Interviewer: What is the target, and where does the binder sit?

Designer: It is a nitroreductase from Actinomycetota. The site includes a largely hydrophobic helical face, neighbouring loops and a few strand residues, and the binder is a three-helix minibinder. The structures are computed, and each verdict reflects a prediction about the interface, not a measured affinity.

Interviewer: The target sequence is: MGSSKHPNATPETPMLIPGKVEDFLNKYFAPFANASAKKMPFFSVVKHVGRTSGKAYETPVSSFQKGNVLAIGLVHGKTNWAKNVLAAGEADVKLPKGKVVHITNPRIVPVRSNAPELPRQAQAMLKRSAVFAADIV

The starting binder is: MSKFERELNKFAEEPLVRALRKEYKKKGLDPNDEKAIKKDAKKILKELQKLFKEEGLEDYYADIFMDWFLYNQ

Backbone model:
Amino acid sequence: MGSSKHPNATPETPMLIPGKVEDFLNKYFAPFANASAKKMPFFSVVKHVGRTSGKAYETPVSSFQKGNVLAIGLVHGKTNWAKNVLAAGEADVKLPKGKVVHITNPRIVPVRSNAPELPRQAQAMLKRSAVFAADIV
Amino acid sequence: MSKFERELNKFAEEPLVRALRKEYKKKGLDPNDEKAIKKDAKKILKELQKLFKEEGLEDYYADIFMDWFLYNQ
């Protein structure tokens, strides 16, 4: 099995960006893209706390919702934000329109799982990656 | 095209239009020809979406584009 070259890739969630996709994005959107990632209008922000330090962090993610289930693709594997939320058992998430929700019961849904309770977008992502899921209270 | 893809393209069009305006000026084309520039921007975004589909990555468009943006800030 070929390995991903992206620094956050893992065997469970290999990097999915082919070089030609990255080259296309670099050609047309690098150095003229002045927009802050924090200003992306439809992405969520996970607010999490360091496991040892107690320091607060904010991480932008793409999130999907079905009922009270919130799902986030783990294209880059389990990162520090996911590890922090799993350790804490809870977190606040700022949803795309600015509403802050509280999540509990964080869990990792393994790649290729059959998980009909997840949003359809997250189910599609399970073809190639794990998904972080949690319950909005 | 999904709702998330439409919103991302709308977000991305503005910086793309600014980059194309600079290219028009550099090439001696009219940088105020907003109709032509927007048409080019939409064509570039359609080509990007086609590339994602050809790679089997259409389900990851928003995540990958956002990830690229974060690493290139």

Call the best design so far the template. Any binding penalty from F11H with L51V?

Designer: Yes, a large predicted penalty. In the template, F11 on binder helix 1 rests against target M40, and L51 on helix 2 against target K20, V21 and F24. The mutant has no reliable placement. Both changes plausibly weaken hydrophobic packing, but their effects can't be separated.

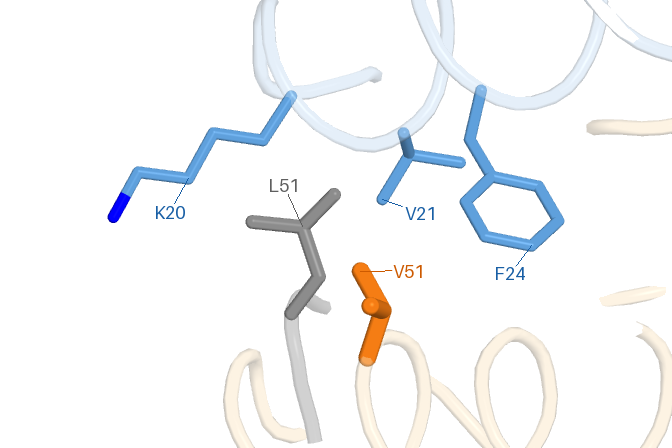
Binder change L51V beside target K20, V21 and F24, with the old side chain gray, the new one orange and target residues blue. Each close-up shows one of several predicted models, with close polar atoms joined by dashes; the text goes by what most predictions agree on, which may be fewer bonds.

Interviewer: Up, down or flat: how does I64K affect binding?

Designer: Down, in the prediction. Binder I64, on helix 3, lies against target L16 and I17, whereas the lysine mutant's position is uncertain. A charge is probably costly beside those nonpolar residues.

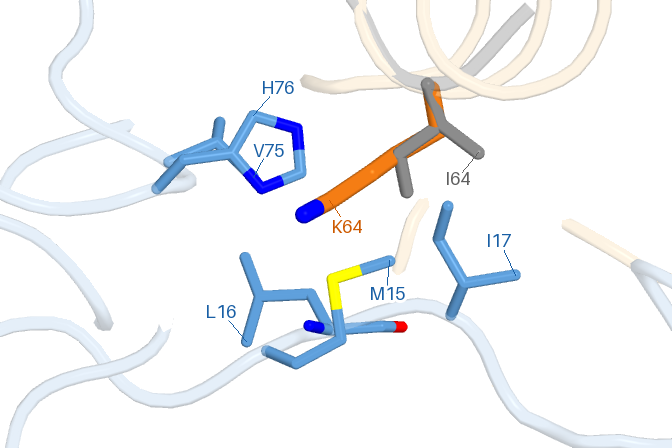
I64K laid onto the template's pose, near target M15, L16, I17, V75 and H76.

Interviewer: Would the F4Y, L8V mutant bind less well than the template?

Designer: Yes, it is predicted to bind less well. On helix 1, binder F4 only grazes target F42, while Y4 meets target P41, F42 and F64. Shortening binder L8 moves its contact from target F42 to P41, and binder E55 loses its salt bridge to target K20. Those losses may outweigh the added packing.

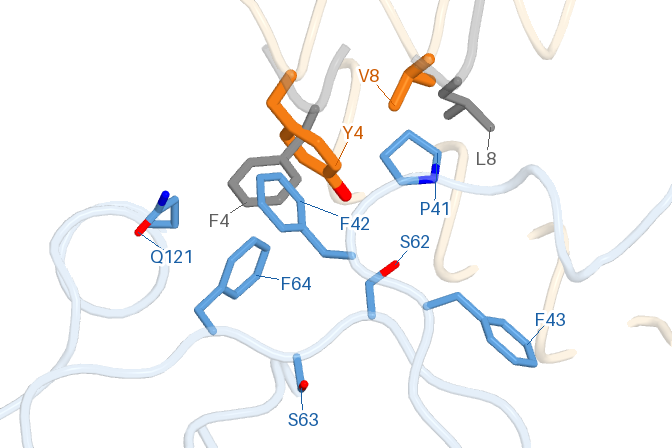
F4Y and L8V with target P41, F42 and F64.

Interviewer: Is there a cost to L48R with L57Y?

Designer: Yes, a heavy predicted one. Binder L48, on helix 2, nestles among target F24, L25 and F29, and L57, in the following loop, touches target P18. The mutant can't be placed with confidence. Arginine seems a poor match for that oily cluster, though the bulkier tyrosine may contribute. The start remains the template.

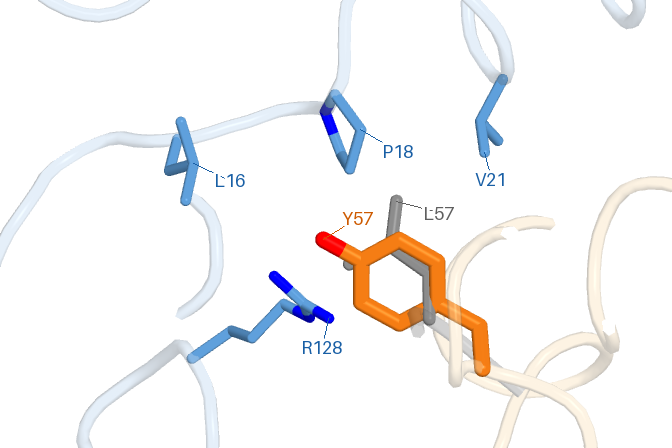
L57Y near target L16, P18, V21 and R128.

Interviewer: Does Y71R send binding up, down or neither?

Designer: Up, as modelled. On helix 3, binder Y71 touches target H6, whereas arginine forms a salt bridge with target E22. Binder E55 also gains a hydrogen bond to target H6. Pairing opposite charges likely offers more than the ring does. This mutant becomes the template.

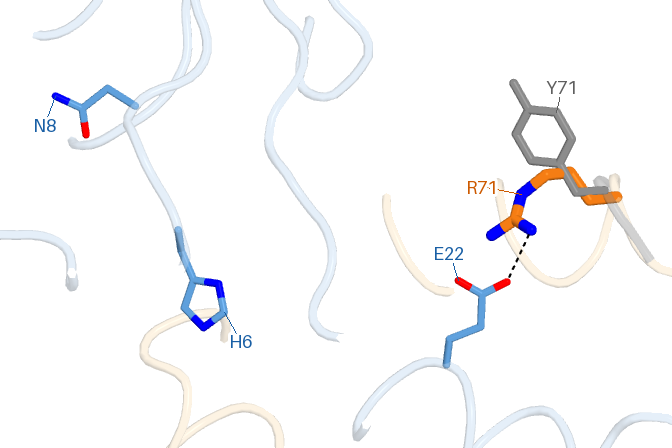
Y71R with target H6, N8 and E22.

Interviewer: Would D59Q with M66R weaken binding?

Designer: Yes, weaker binding is predicted. Binder loop residue 59 touches target A124 either way. On helix 3, binder M66 lies against target F43, V61 and S62; arginine keeps F43 but trades the other two for target P60, hydrogen bonding to its backbone. A charge may be unwelcome in that partly nonpolar spot, though removing the aspartate could also matter.

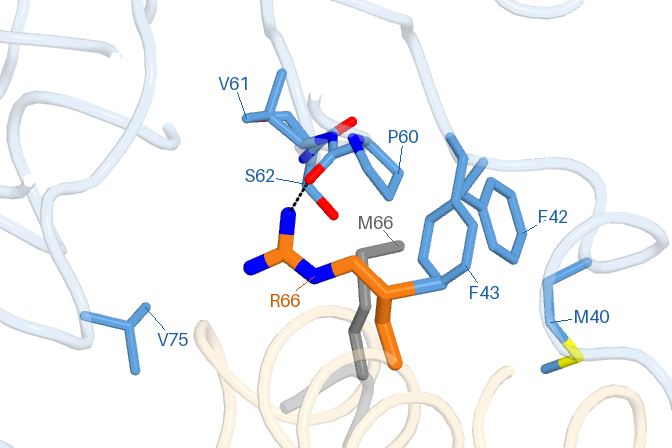
M66R among target F43, P60, V61 and S62.

Interviewer: Any penalty from F4Y with A19N?

Designer: None; it's a predicted bonus. Both sit on binder helix 1. Residue 4 keeps target F42 and exchanges target F64 for Q121. Binder A19 has no lasting partner, but asparagine hydrogen bonds to the backbone of target Y28 and touches target P31. That added anchor may help, although neither change is tested alone. Both join R71 in the template.

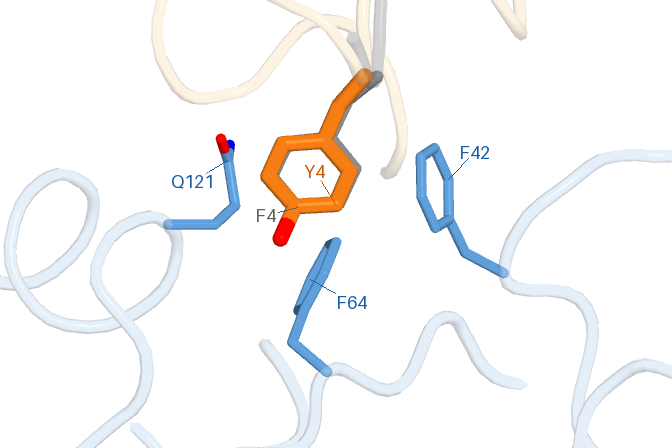
F4Y beside target F42, F64 and Q121.

Interviewer: Up, down or flat for D63F?

Designer: Predicted binding goes down. Binder D63, on helix 3, hydrogen bonds to target S62 and touches target V75. Phenylalanine reaches target M15, G73, V75 and M125, but its ring can't make that bond. The wider contact apparently doesn't compensate for losing a small polar side chain.

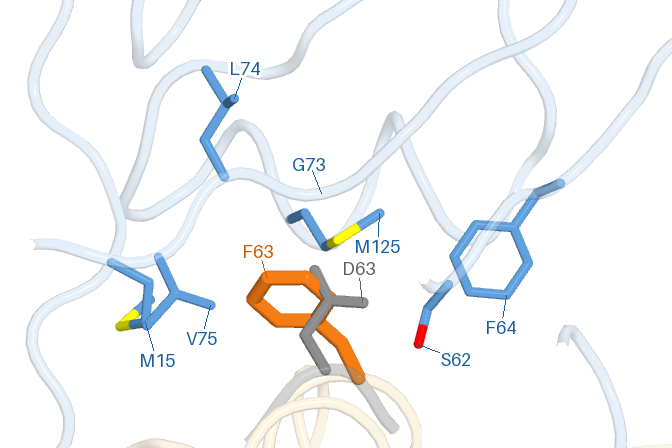
D63F with target M15, S62, G73, V75 and M125.

Interviewer: Would M66T bind less well than the template?

Designer: Yes, less well in the prediction. Binder M66 now spans target M40, F43, V61 and S62, while threonine reaches only M40. The short, branched side chain probably leaves empty the space that flexible methionine fills.

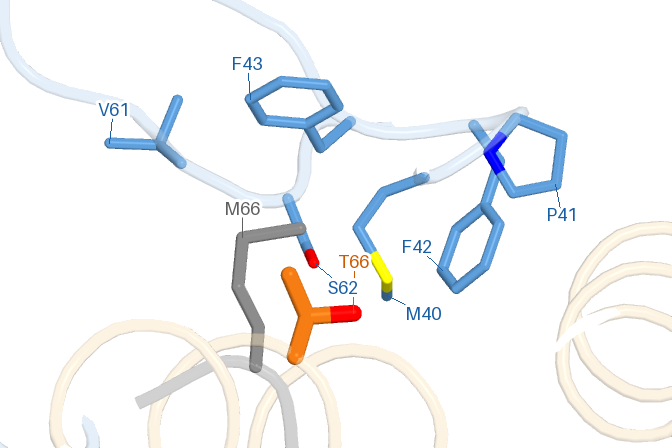
M66T near target M40, F43, V61 and S62.

Interviewer: Does D63K carry a penalty?

Designer: Yes, a large computed one. Lysine retains the aspartate's hydrogen bond to target S62 and its contact with target V75, and adds target M125 and a bond to the backbone of target G73. Those local contacts don't explain the drop. The reversed charge or extra length may unsettle the fit, since binder E55 and L57 both lose contacts with target H6.

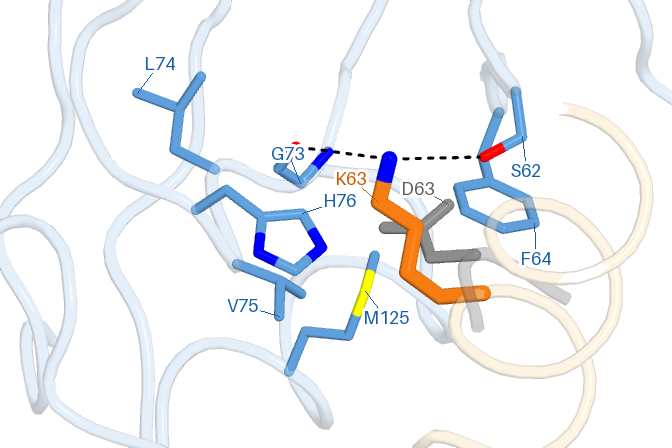
D63K alongside target S62, G73, V75 and M125.

Interviewer: Which way, if any, does binding move with E55Y and D63L?

Designer: Down, by prediction. Binder E55, at the end of helix 2, has a salt bridge to target K20 and a backbone hydrogen bond to target H6. Tyrosine loses both, lying against target P18, K20 and V21. Leucine at binder position 63 touches target V75 and M125 but gives up the bond to target S62. Each swaps polar bonding for packing, and either could be responsible.

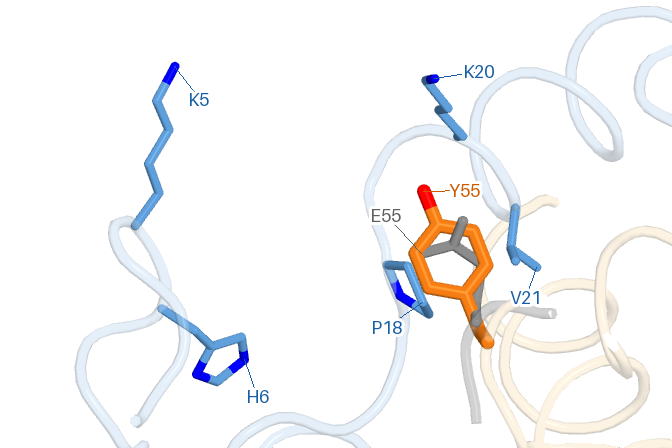
E55Y with target H6, P18, K20 and V21.

Interviewer: Would F11L with E55Y bind more weakly?

Designer: Yes, far more weakly, as modelled. Binder F11 covers target K39 and M40, whereas leucine keeps only M40. Tyrosine at binder position 55 again forfeits the salt bridge to target K20, despite gaining a backbone hydrogen bond to target R128. Losses on two helices may add up.

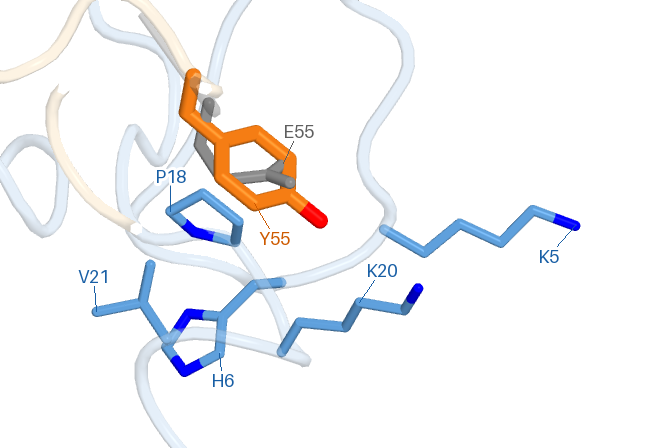
E55Y near target K5, H6, P18, K20 and V21.

Interviewer: Any binding penalty from R71G with Q73S?

Designer: Yes, a steep predicted penalty. Glycine removes binder R71's salt bridge to target E22 and finds no steady partner; it may also loosen the end of helix 3. Binder Q73, the last residue, merely brushes target A33, A35 and A37, and serine brushes only A33. I suspect the glycine matters more, but the pair doesn't prove it.

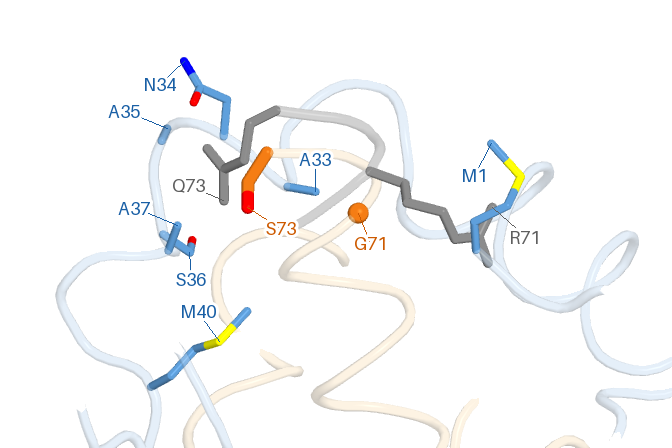
Q73S and R71G, with target A33, A35 and A37.

Interviewer: Up, down or flat: what do F65L and L70Q do?

Designer: Up, by a large predicted margin. Both are on binder helix 3. F65 contacts target L25, F29, F32 and M40, while leucine keeps just M40; residue 70 touches target P60 before and after. Elsewhere, binder F11, P15 and W68 gain target A35, F29 and A33, respectively. Perhaps the smaller leucine lets its neighbours settle, but the contacts offer no clear explanation, and neither change can take sole credit. The template takes both.

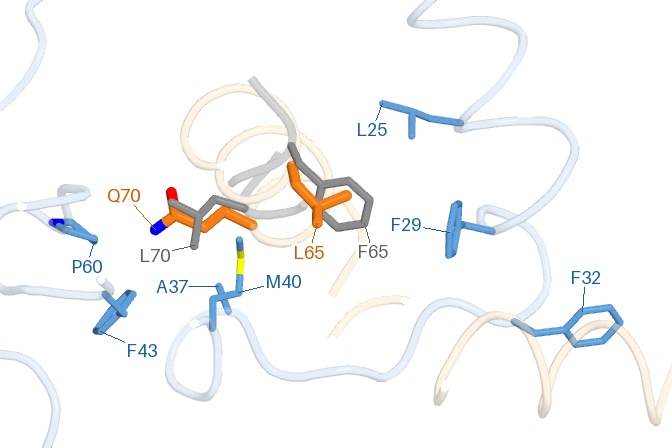
F65L and L70Q with target L25, F29, F32, M40 and P60.

Interviewer: Would the F52L, L65E mutant bind less well than that?

Designer: Yes, it is expected to bind far less well. Binder residue 52, on helix 2, touches target V21 with either side chain. Glutamate at binder position 65 leaves target M40 for F29, and the whole binder shifts. A negative charge in this hydrophobic patch is a plausible cause, though the lost ring at 52 may contribute.

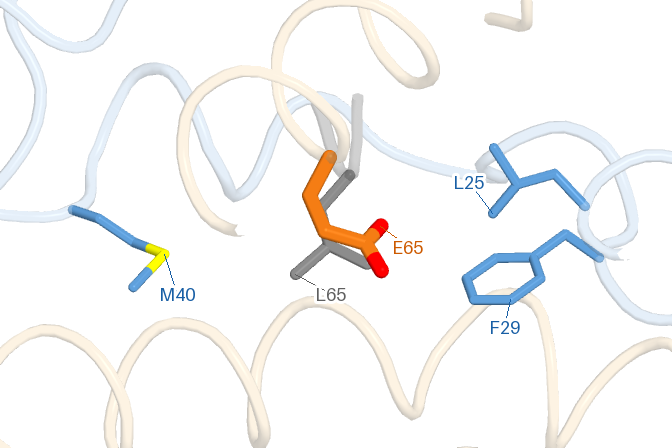
L65E beside target L25, F29 and M40.

Interviewer: Is there a penalty for E7F with L51W?

Designer: Yes, a large one in the prediction. Binder E7, on helix 1, touches target P41, and binder L51 fits against target K20, V21 and F24. No dependable binding position emerges for the mutant. Tryptophan may be too bulky there, just as valine may be too short, but each comes with a second change.

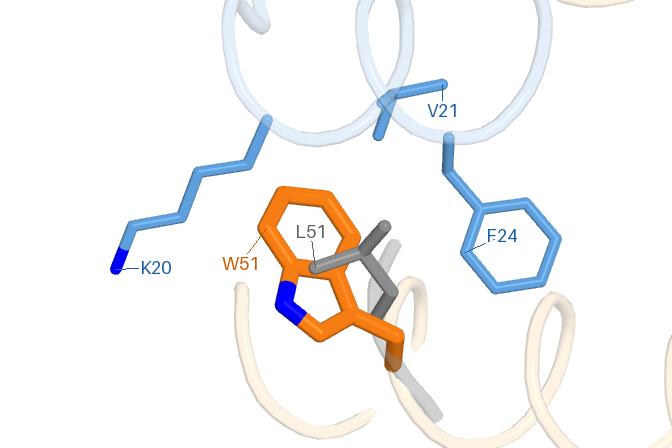
L51W with target K20, V21 and F24.

Interviewer: Does binding rise, fall or hold with Y4L and F69Y?

Designer: It is predicted to fall sharply. Leucine at binder position 4 keeps target F42 and F64 but loses Q121. On helix 3, binder F69 rests on target F29 and A35; tyrosine instead meets target F32, A37, M40 and F43 and hydrogen bonds to the backbone of target A35 and A37. Binder E7 and L8 lose target P41, so the new contacts may come at the expense of helix 1's fit.

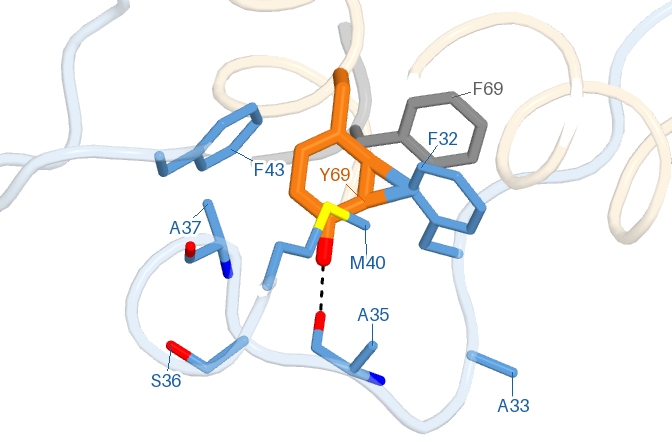
F69Y among target F32, A35, A37, M40 and F43.

Interviewer: Would E55Y alone bind less well than the template?

Designer: Yes, far less well, as computed. Binder E55 hydrogen bonds to target H6 and pairs with the charge of target K20. Tyrosine lies against target P18, K20 and V21 with none of those bonds, and binder L51 loses K20 too. With the change isolated, the likely lesson is that packing can't replace this glutamate's polar interactions.

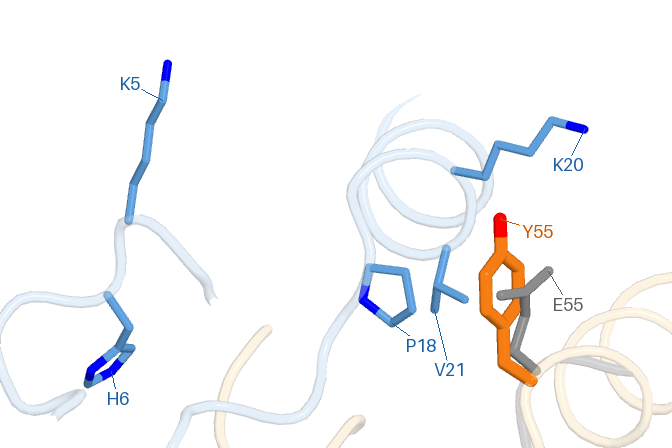
E55Y beside target H6, P18, K20 and V21.

Interviewer: Which design is best overall?

Designer: The one carrying F4Y, A19N, F65L, L70Q and Y71R. It is predicted to bind far better than the start, with a confidently modelled interface.

Its sequence is: MSKYERELNKFAEEPLVRNLRKEYKKKGLDPNDEKAIKKDAKKILKELQKLFKEEGLEDYYADILMDWFQRNQ

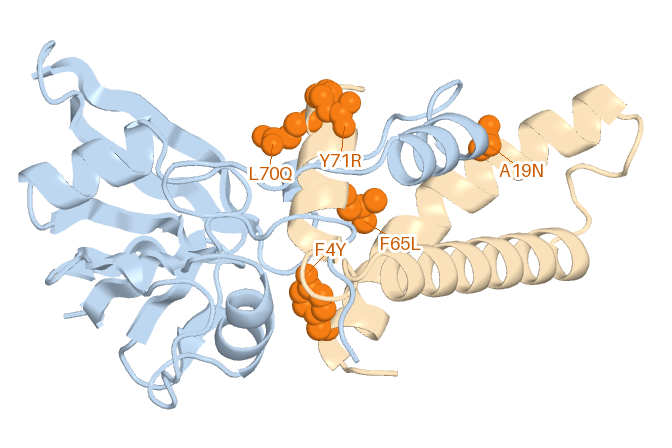
The whole final complex, with the target pale blue, the binder pale orange and side chains that differ from the start as orange spheres.

Interviewer: What does this target want from a binder?

Designer: The predictions favor a hydrophobic centre with polar anchors around it. Binder L48, L51, F52 and W68 cover the target helix bearing V21, F24, L25 and F29, while binder I64 meets target I17. Binder Y4, L8 and F11 cover target M40 through F42, and binder position 66 does best with long, uncharged methionine. Leucine at 65 with glutamine at 70 is favored as a pair, as is tyrosine at 4 with asparagine at 19.

Around that centre, they favor binder E55 opposite target K20, binder R71 opposite target E22, and a small aspartate at binder position 63. They argue against charges at binder positions 48, 64, 65 and 66, most directly at 64, and against larger residues at 63 or tyrosine at 55. Resizing binder L51 or adding a hydroxyl to F69 also looks risky, though that evidence comes from paired changes. Extra contacts alone don't earn a better prediction; size and charge need to suit the spot.